# Side-chain changes in a minibinder against a bacterial terminase

Target, a bacterial terminase or one domain of it: MMALKNYTSQVSASRSISLIEDKLAHHGARQILKEYTADGRVACIAFIMHINGIELPFHLPARIEACEKVLKAKVRRPNKATYKRIHDQAERTAWKILADWVDAQMAMIELAQVDVLEVFLPYLFDRAKRQTFYQALQTQGFQKALPAFCSVTESKGGD

Starting design, a minibinder of 65 residues: MSIEEIGRAIIESFRLALEEYEERKRAAGEPLPTAEELMHPGGDEHSYSDIQDIFAPLFEKALAQ

This is the structural model for those sequences.
């Protein structure tokens, strides 16, 4: 059975997605785009925020496959109907988690505990390289641009 | 540096990179990319690589302090 604590949401993916869109739009997102998988499910919400006089694109993926992996690990004898049920639950759960996270972050932004860039910079999306900002910090491209970051951090006491 | 100090250096260096990028566009008489150009096929796919190139030396300088 797929009973995960805090992850057995019965809220539809569609409703969670709508809540995310509402929160983003209320807090300054100018364009919001849904990206779909080949089977017609929403995989990612992309949006534009205006920061420091420039518009920046962000990608928020729902981690459906990660949720599905966790739910599958709890099932002892899965059959075809079980896998379908797990996939549908994983979709609902992944989007509910993301919606709850966005809601909490927007509340913290309204309370001036963080700002928009502090929350979303890791999700800034580079279309040319097809990677987020967080991925760029760890890839060879950013490693070439930031070799001192890795070296300075590791050799801080040695130089 | 603590993880928190590194995180703040990243954020500040990125903000400085955005300011420099905007100034370069203004000085060259070039417009900033629009949201439509950033979101749709055939639009500006390279602006964020340019921003990252400005970011890197700013971040390196911040870490050296």
């Amino acid at each position: 059975m797929m009973a995960l604590k805090n992850y057995t949401s019965q809220v539809s993916a569609s409703r969670s997605i709508s809540l995310i869109e509402d929160k983003l739009a209320h807090h300054g997102a100018r364009q919001i785009l849904k990206e779909y998988t080949a089977d017609g499910r929403v995989a990612c919400i992309a949006f534009i925020m205006h920061i420091n006089g420039i518009e920046l694109p962000f990608h928020l993926p729902a981690r459906i496959e990660a949720c599905e992996k966790v739910l599958k690990a709890k099932v002892r004898r899965p059959n075809k109907a079980t896998y379908k049920r797990i996939h549908d639950q994983a979709e609902r759960t992944a989007w509910k988690i993301l919606a709850d996270w966005v809601d909490a972050q927007m509340a913290m932004i309204e309370l001036a505990q963080v700002d928009v860039l502090e929350v979303f910079l890791p999700y800034l999306f580079d279309r040319a390289k097809r990677q987020t900002f967080y991925q760029a910090l760890q890839t060879q491209g950013f490693q070439k641009a930031l070799p001192a970051f890795c070296s300075v951090t590791e050799s801080k006491g040695g130089d | 540096m603590s993880i928190e100090e590194i995180g703040r250096a990243i954020i500040e260096s990125f903000r400085l990179a955005l300011e420099e990028y905007e100034e370069r566009k203004r000085a060259a008489g070039e417009p900033l990319p629009t949201a439509e150009e950033l979101m749709h096929p055939g639009g500006d796919e390279h602006s964020y690589s340019d921003i990252q190139d400005i970011f890197a030396p700013l971040f390196e300088k911040a870490l050296a302090q």

The site combined a strand surface around target I48, I54 and L56, a loop carrying D126 and R127, and a largely nonpolar helical region that included L117, F133, L137 and F149. The binder met it with three helices and a connecting loop. All structures and outcomes here were predicted, and none came from an experiment. Each trial was compared with the parent sequence, the best design up to that point, and every mutation was in the binder.

Trial 1. G43W+S49Y+F55Y lowered predicted affinity. Binder S49 had hydrogen-bonded to target D126, F55 had rested against target F133 and L137, and G43 had grazed target R127. The variant could not be placed reliably, so added bulk and a partly buried hydroxyl remained only possible causes.

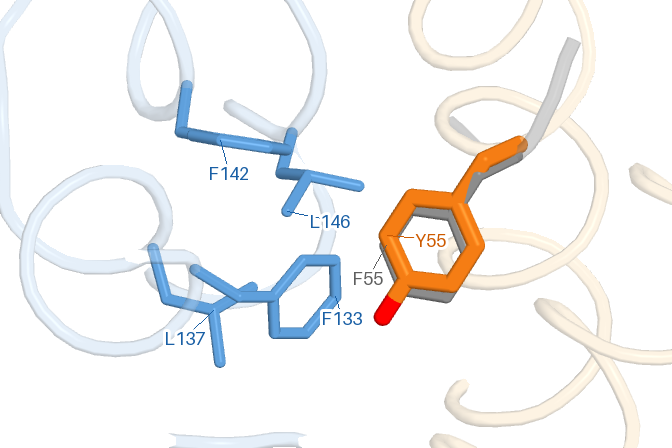
F55Y laid onto the parent's pose near target F133, L137 and F142, with the old side chain gray, the new one orange and target residues blue. Each close-up shows one of several predicted models, with close polar atoms joined by dashes; the description keeps to bonds found in a majority of the models.

Trial 2. R8N+I11K+F59I was predicted to bind worse. Binder I11 had lain against target L117, E118 and L121, and F59 against target L146, while R8 had no steady partner. No dependable pose emerged. Charge at position 11 or a smaller side chain at 59 could have disturbed the packing.

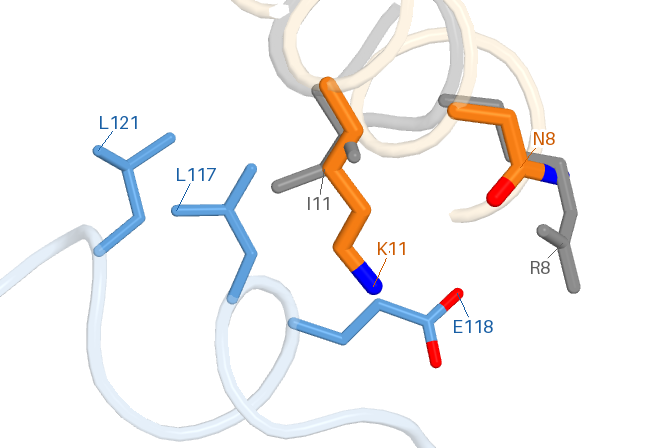
I11K and R8N laid onto the parent's pose beside target L117, E118 and L121.

Trial 3. With I10L+G43Q+L63W, computed binding went down. In the parent sequence, I10 had met target F133, L63 had met target F149, and G43 had brushed target R127. The variant's placement was uncertain, and no single mutation could be blamed.

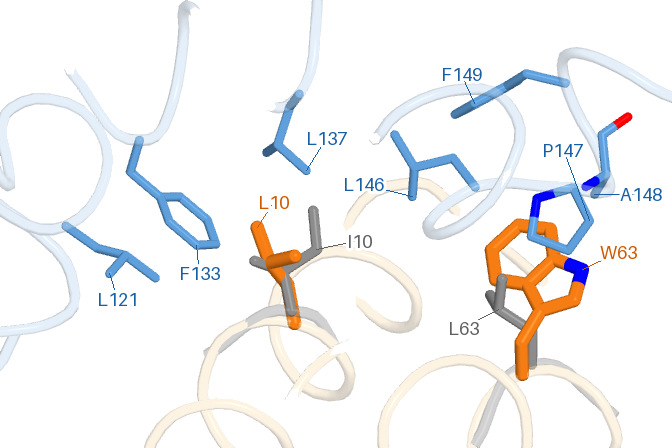
L63W and I10L with target F133, L146 and F149.

Trial 4. F55D gave a poorer predicted binder, with no trustworthy pose. The binder's phenyl ring had covered target F133 and L137. Aspartate is short and costly to remove from water, which probably made it a poor match for this nonpolar patch.

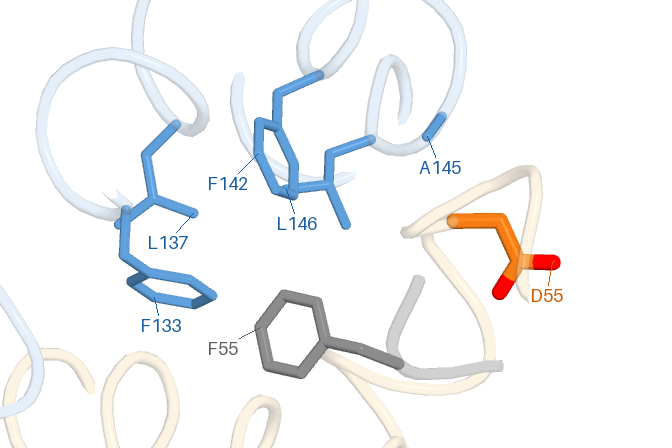
F55D laid onto the parent's pose near target F133, L137 and L146.

Trial 5. I3E raised predicted affinity sharply and was carried forward. Binder I3 had lacked a steady contact, whereas E3 lay against target A148. Binder I6 gained target A145 and A148, and I10 gained target F149, although some contacts elsewhere lapsed, including that of I11 with target L121. A polar residue here may have helped seat the beginning of helix 1, where glutamate also suits the helix dipole.

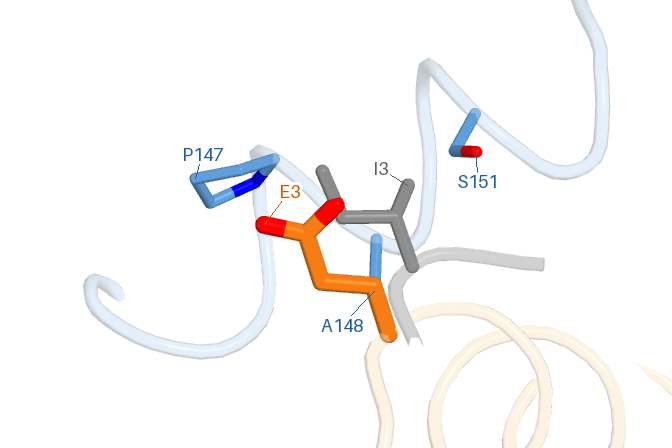
I3E beside target P147, A148 and S151.

Trial 6. Predicted affinity fell with I10W. Isoleucine had touched target F133 and F149; tryptophan left F149 and spread over a wider area, including L121, L137 and P147. Meanwhile binder I6 lost target A148, and binder E45 lost its salt bridge to target R127. The large ring may have gained its contacts by displacing the rest of the binder.

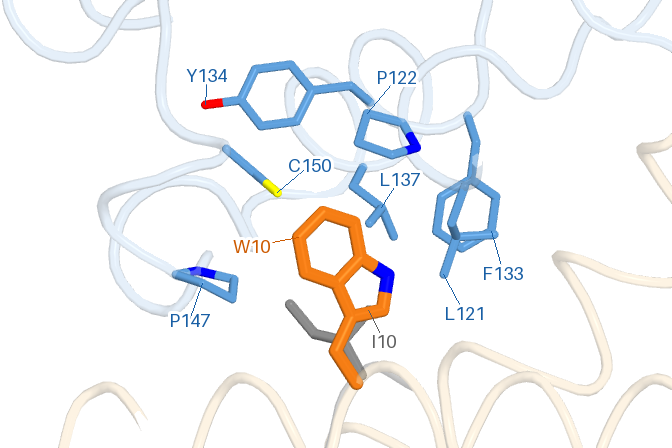
I10W among target L121, F133, L137 and P147.

Trial 7. L32Y+H40M+I51V was predicted to bind far worse. Binder Y32 firmed up a marginal contact with target I54, M40 retained the backbone hydrogen bond to target R127, and V51 lost a light touch on target I54 and L56. Farther away, binder I6 lost target A148 and I10 lost target F133. Looser packing of helix 1 may have outweighed a new salt bridge from binder D53 to target K129.

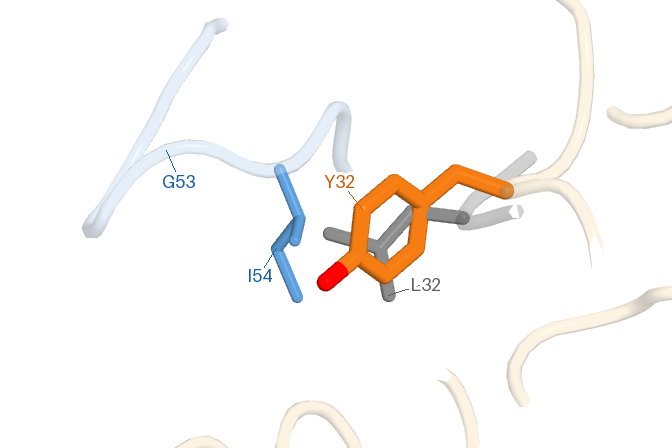
L32Y next to target G53 and I54.

Trial 8. I10M+R15K+H40F left predicted affinity about the same and was not retained. Binder M10 added target L121, L137 and A145 to isoleucine's partners. K15 kept the salt bridge to target D115 but not the hydrogen bond to N52, and F40 exchanged a backbone bond to target R127 for contact with L33. Gains and losses apparently balanced.

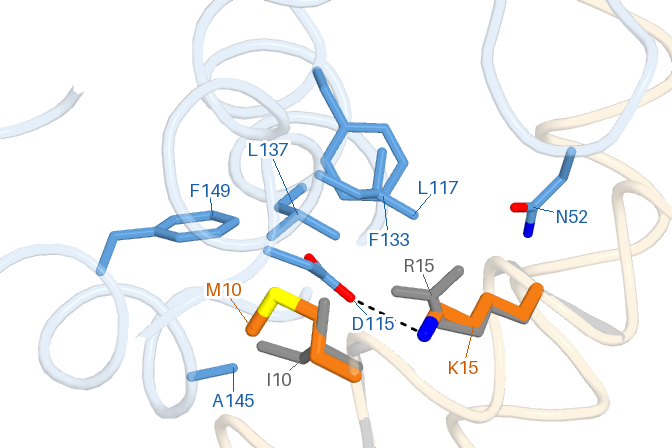
I10M and R15K with target N52, D115, F133 and F149.

Trial 9. I6A caused a large decrease in predicted affinity. Binder I6 had spanned target A145 and A148, and the variant had no reliable pose. A methyl group was probably too short to reach these small residues and hold the helix in place.

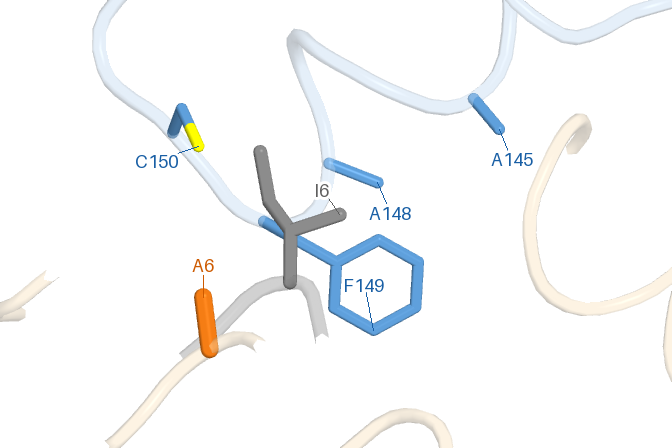
I6A near target A145, A148 and F149.

Trial 10. Computed binding hardly moved with Q52I, and the parent sequence stayed. Isoleucine kept glutamine's packing against target F133 and Q140 and added A136, but gave up the hydrogen bond to Q140. Nonpolar contact seemingly compensated for the polar one.

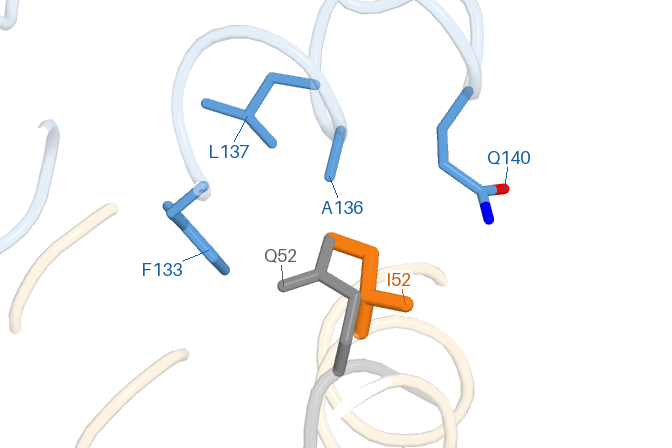
Q52I beside target F133, A136 and Q140.

Trial 11. R15Q+E37D+H40K was a better predicted binder and became the parent sequence. Binder R15 had formed a salt bridge with target D115 and a hydrogen bond with N52, whereas Q15 only brushed target N52 and L117. Position 37 still grazed target R127, and position 40 kept its backbone bond to it. Binder Y48 gained contacts along target E55, L56 and P57, but the contacts of the mutated residues did not explain the improvement.

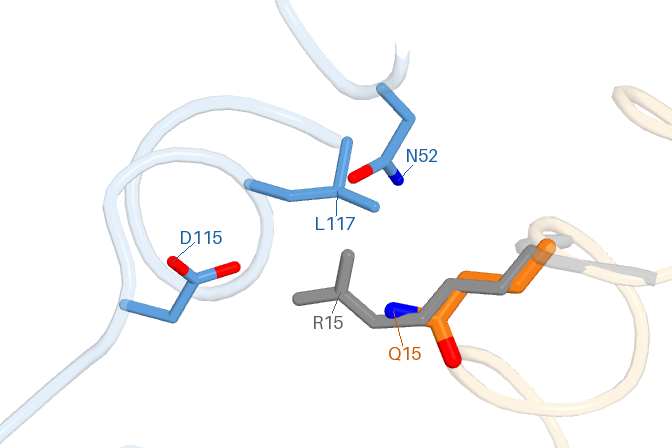
R15Q with target N52, D115 and L117.

Trial 12. K40Y decreased predicted affinity. Both residues bonded to target R127 through the backbone, but nearby binder L38 lost its own backbone bond to R127, and M39 traded target Q31 for F47. The aromatic ring may have shifted the end of helix 2.

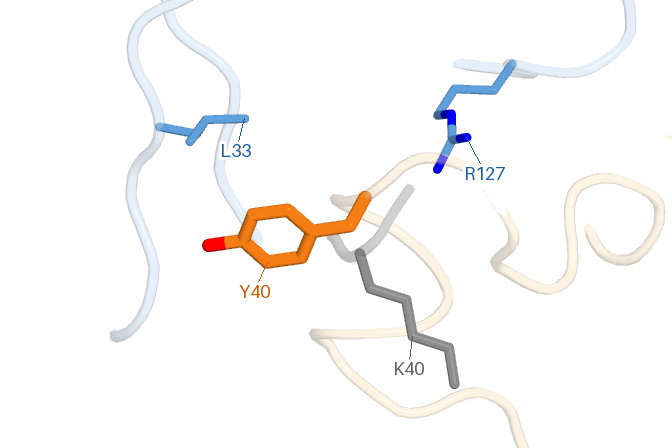
K40Y near target L33 and R127.

Trial 13. The A56L variant was predicted to bind worse. Alanine had lightly touched target Q140 and F142, while leucine sat directly against F142. Nothing else changed appreciably, so the contacts left the decline unexplained, though crowding was possible.

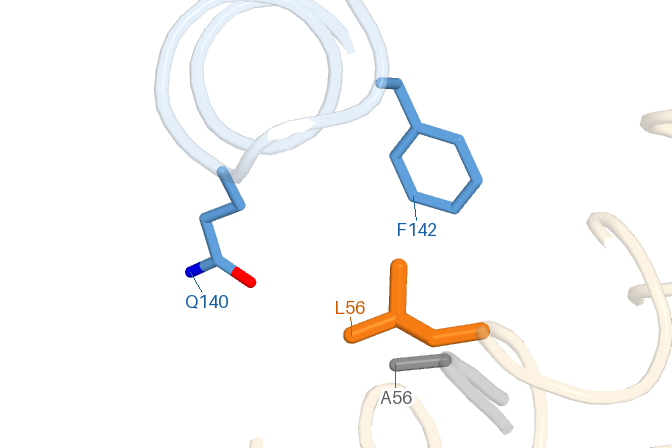
A56L beside target Q140 and F142.

Trial 14. Computed binding went down steeply with E3R+F55L+E60Q, and no credible pose remained. In the parent sequence, E3 had hydrogen-bonded to target S151, F55 had covered target F133 and L137, and E60 had leaned on target F142. Charge reversal and loss of the ring were both plausible causes, but their effects could not be separated.

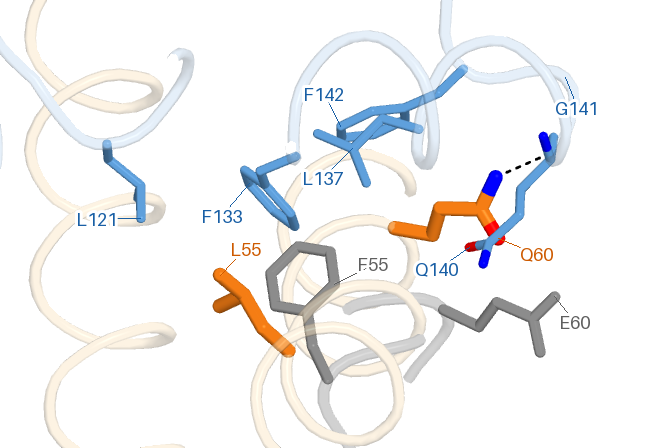
F55L and E60Q with target F133, L137 and F142.

Trial 15. I11R+L32V+L63Y made a far poorer predicted binder, whose position on the target was uncertain. Binder I11 had contacted target E118, L63 had contacted target F142, and L32 had skimmed target G53 and I54. As in trial 2, a positive charge at position 11 may have been unfavorable, but other mutations again accompanied it.

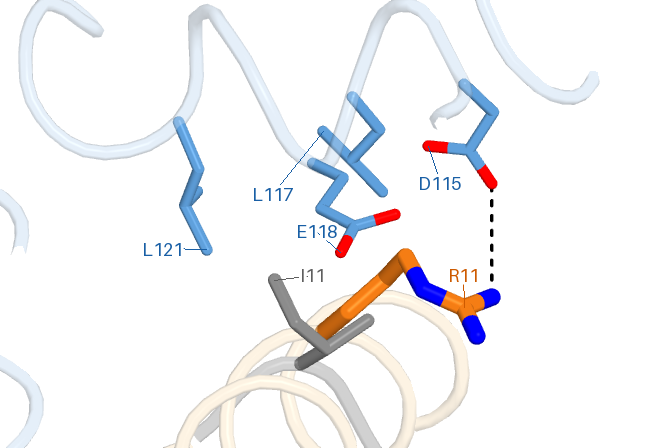
I11R near target D115, L117, E118 and L121.

Trial 16. E36Q made little difference to predicted affinity and was set aside. Acid and amide alike only grazed target Q31, suggesting that charge mattered little at this peripheral position.

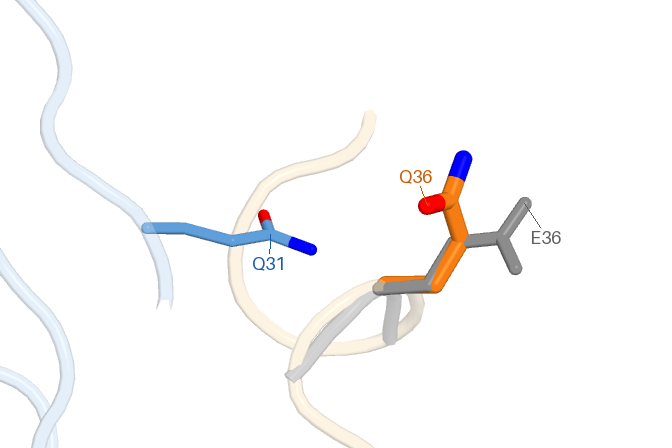
E36Q beside target Q31.

Trial 17. Predicted affinity rose with Y48V, which was kept. Tyrosine had lain along target I54, L56 and P57 and hydrogen-bonded to the backbone of E55. Valine retained P57 and instead met target L124, F125 and D126. Binder F14 regained target L56, and binder D44 formed a backbone hydrogen bond with target R127. The compact side chain may have let the binder settle closer to the target loop.

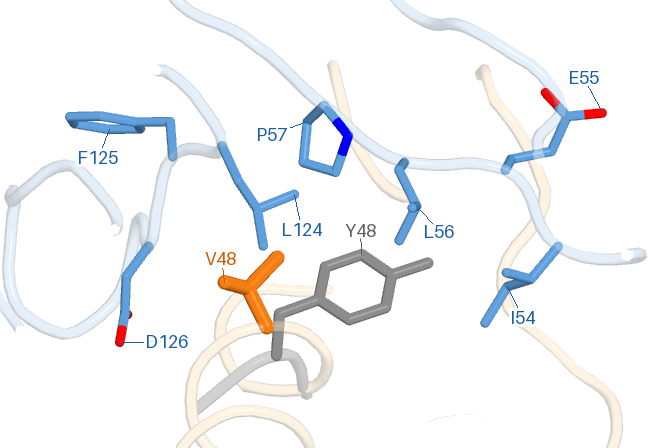
Y48V among target E55, P57, L124, F125 and D126.

The best design carried I3E+R15Q+E37D+H40K+Y48V, had a confidently modelled interface, and was predicted to bind far better than the starting design.

Final sequence: MSEEEIGRAIIESFQLALEEYEERKRAAGEPLPTAEDLMKPGGDEHSVSDIQDIFAPLFEKALAQ

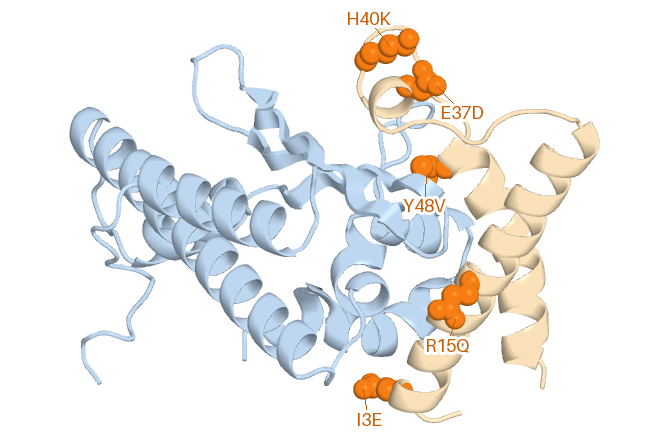
The final complex, with the target pale blue, the binder pale orange and side chains that differ from the start as orange spheres.

The predictions favored a broad nonpolar face with closely fitted side chains. On binder helix 1, I6 covered target A145 and A148, I10 met target F133 and F149, I11 met target L117 and E118, and F14 bridged target L56, L121 and F133. Binder L18, Y21, L38 and M39 covered the target strands. On helix 3, aromatic F55 lay against target F133 and L137, with binder F59 and L63 against target F142. Polar recognition centered on target D126 to A128, through the binder's backbone and S49. Several of these positions were never varied, so their roles rested on modelled contacts alone.

Single mutations showed a computed preference for glutamate over isoleucine at binder position 3, valine over tyrosine at 48, and lysine over tyrosine at 40, while positions 36 and 52 tolerated the changes tried. The predictions disfavored shortening I6, placing an acid at 55, and enlarging position 10 to tryptophan or 56 to leucine; less certainly, they disfavored positive charge at 3 or 11. A larger side chain that touched more of this target did not necessarily give higher predicted affinity.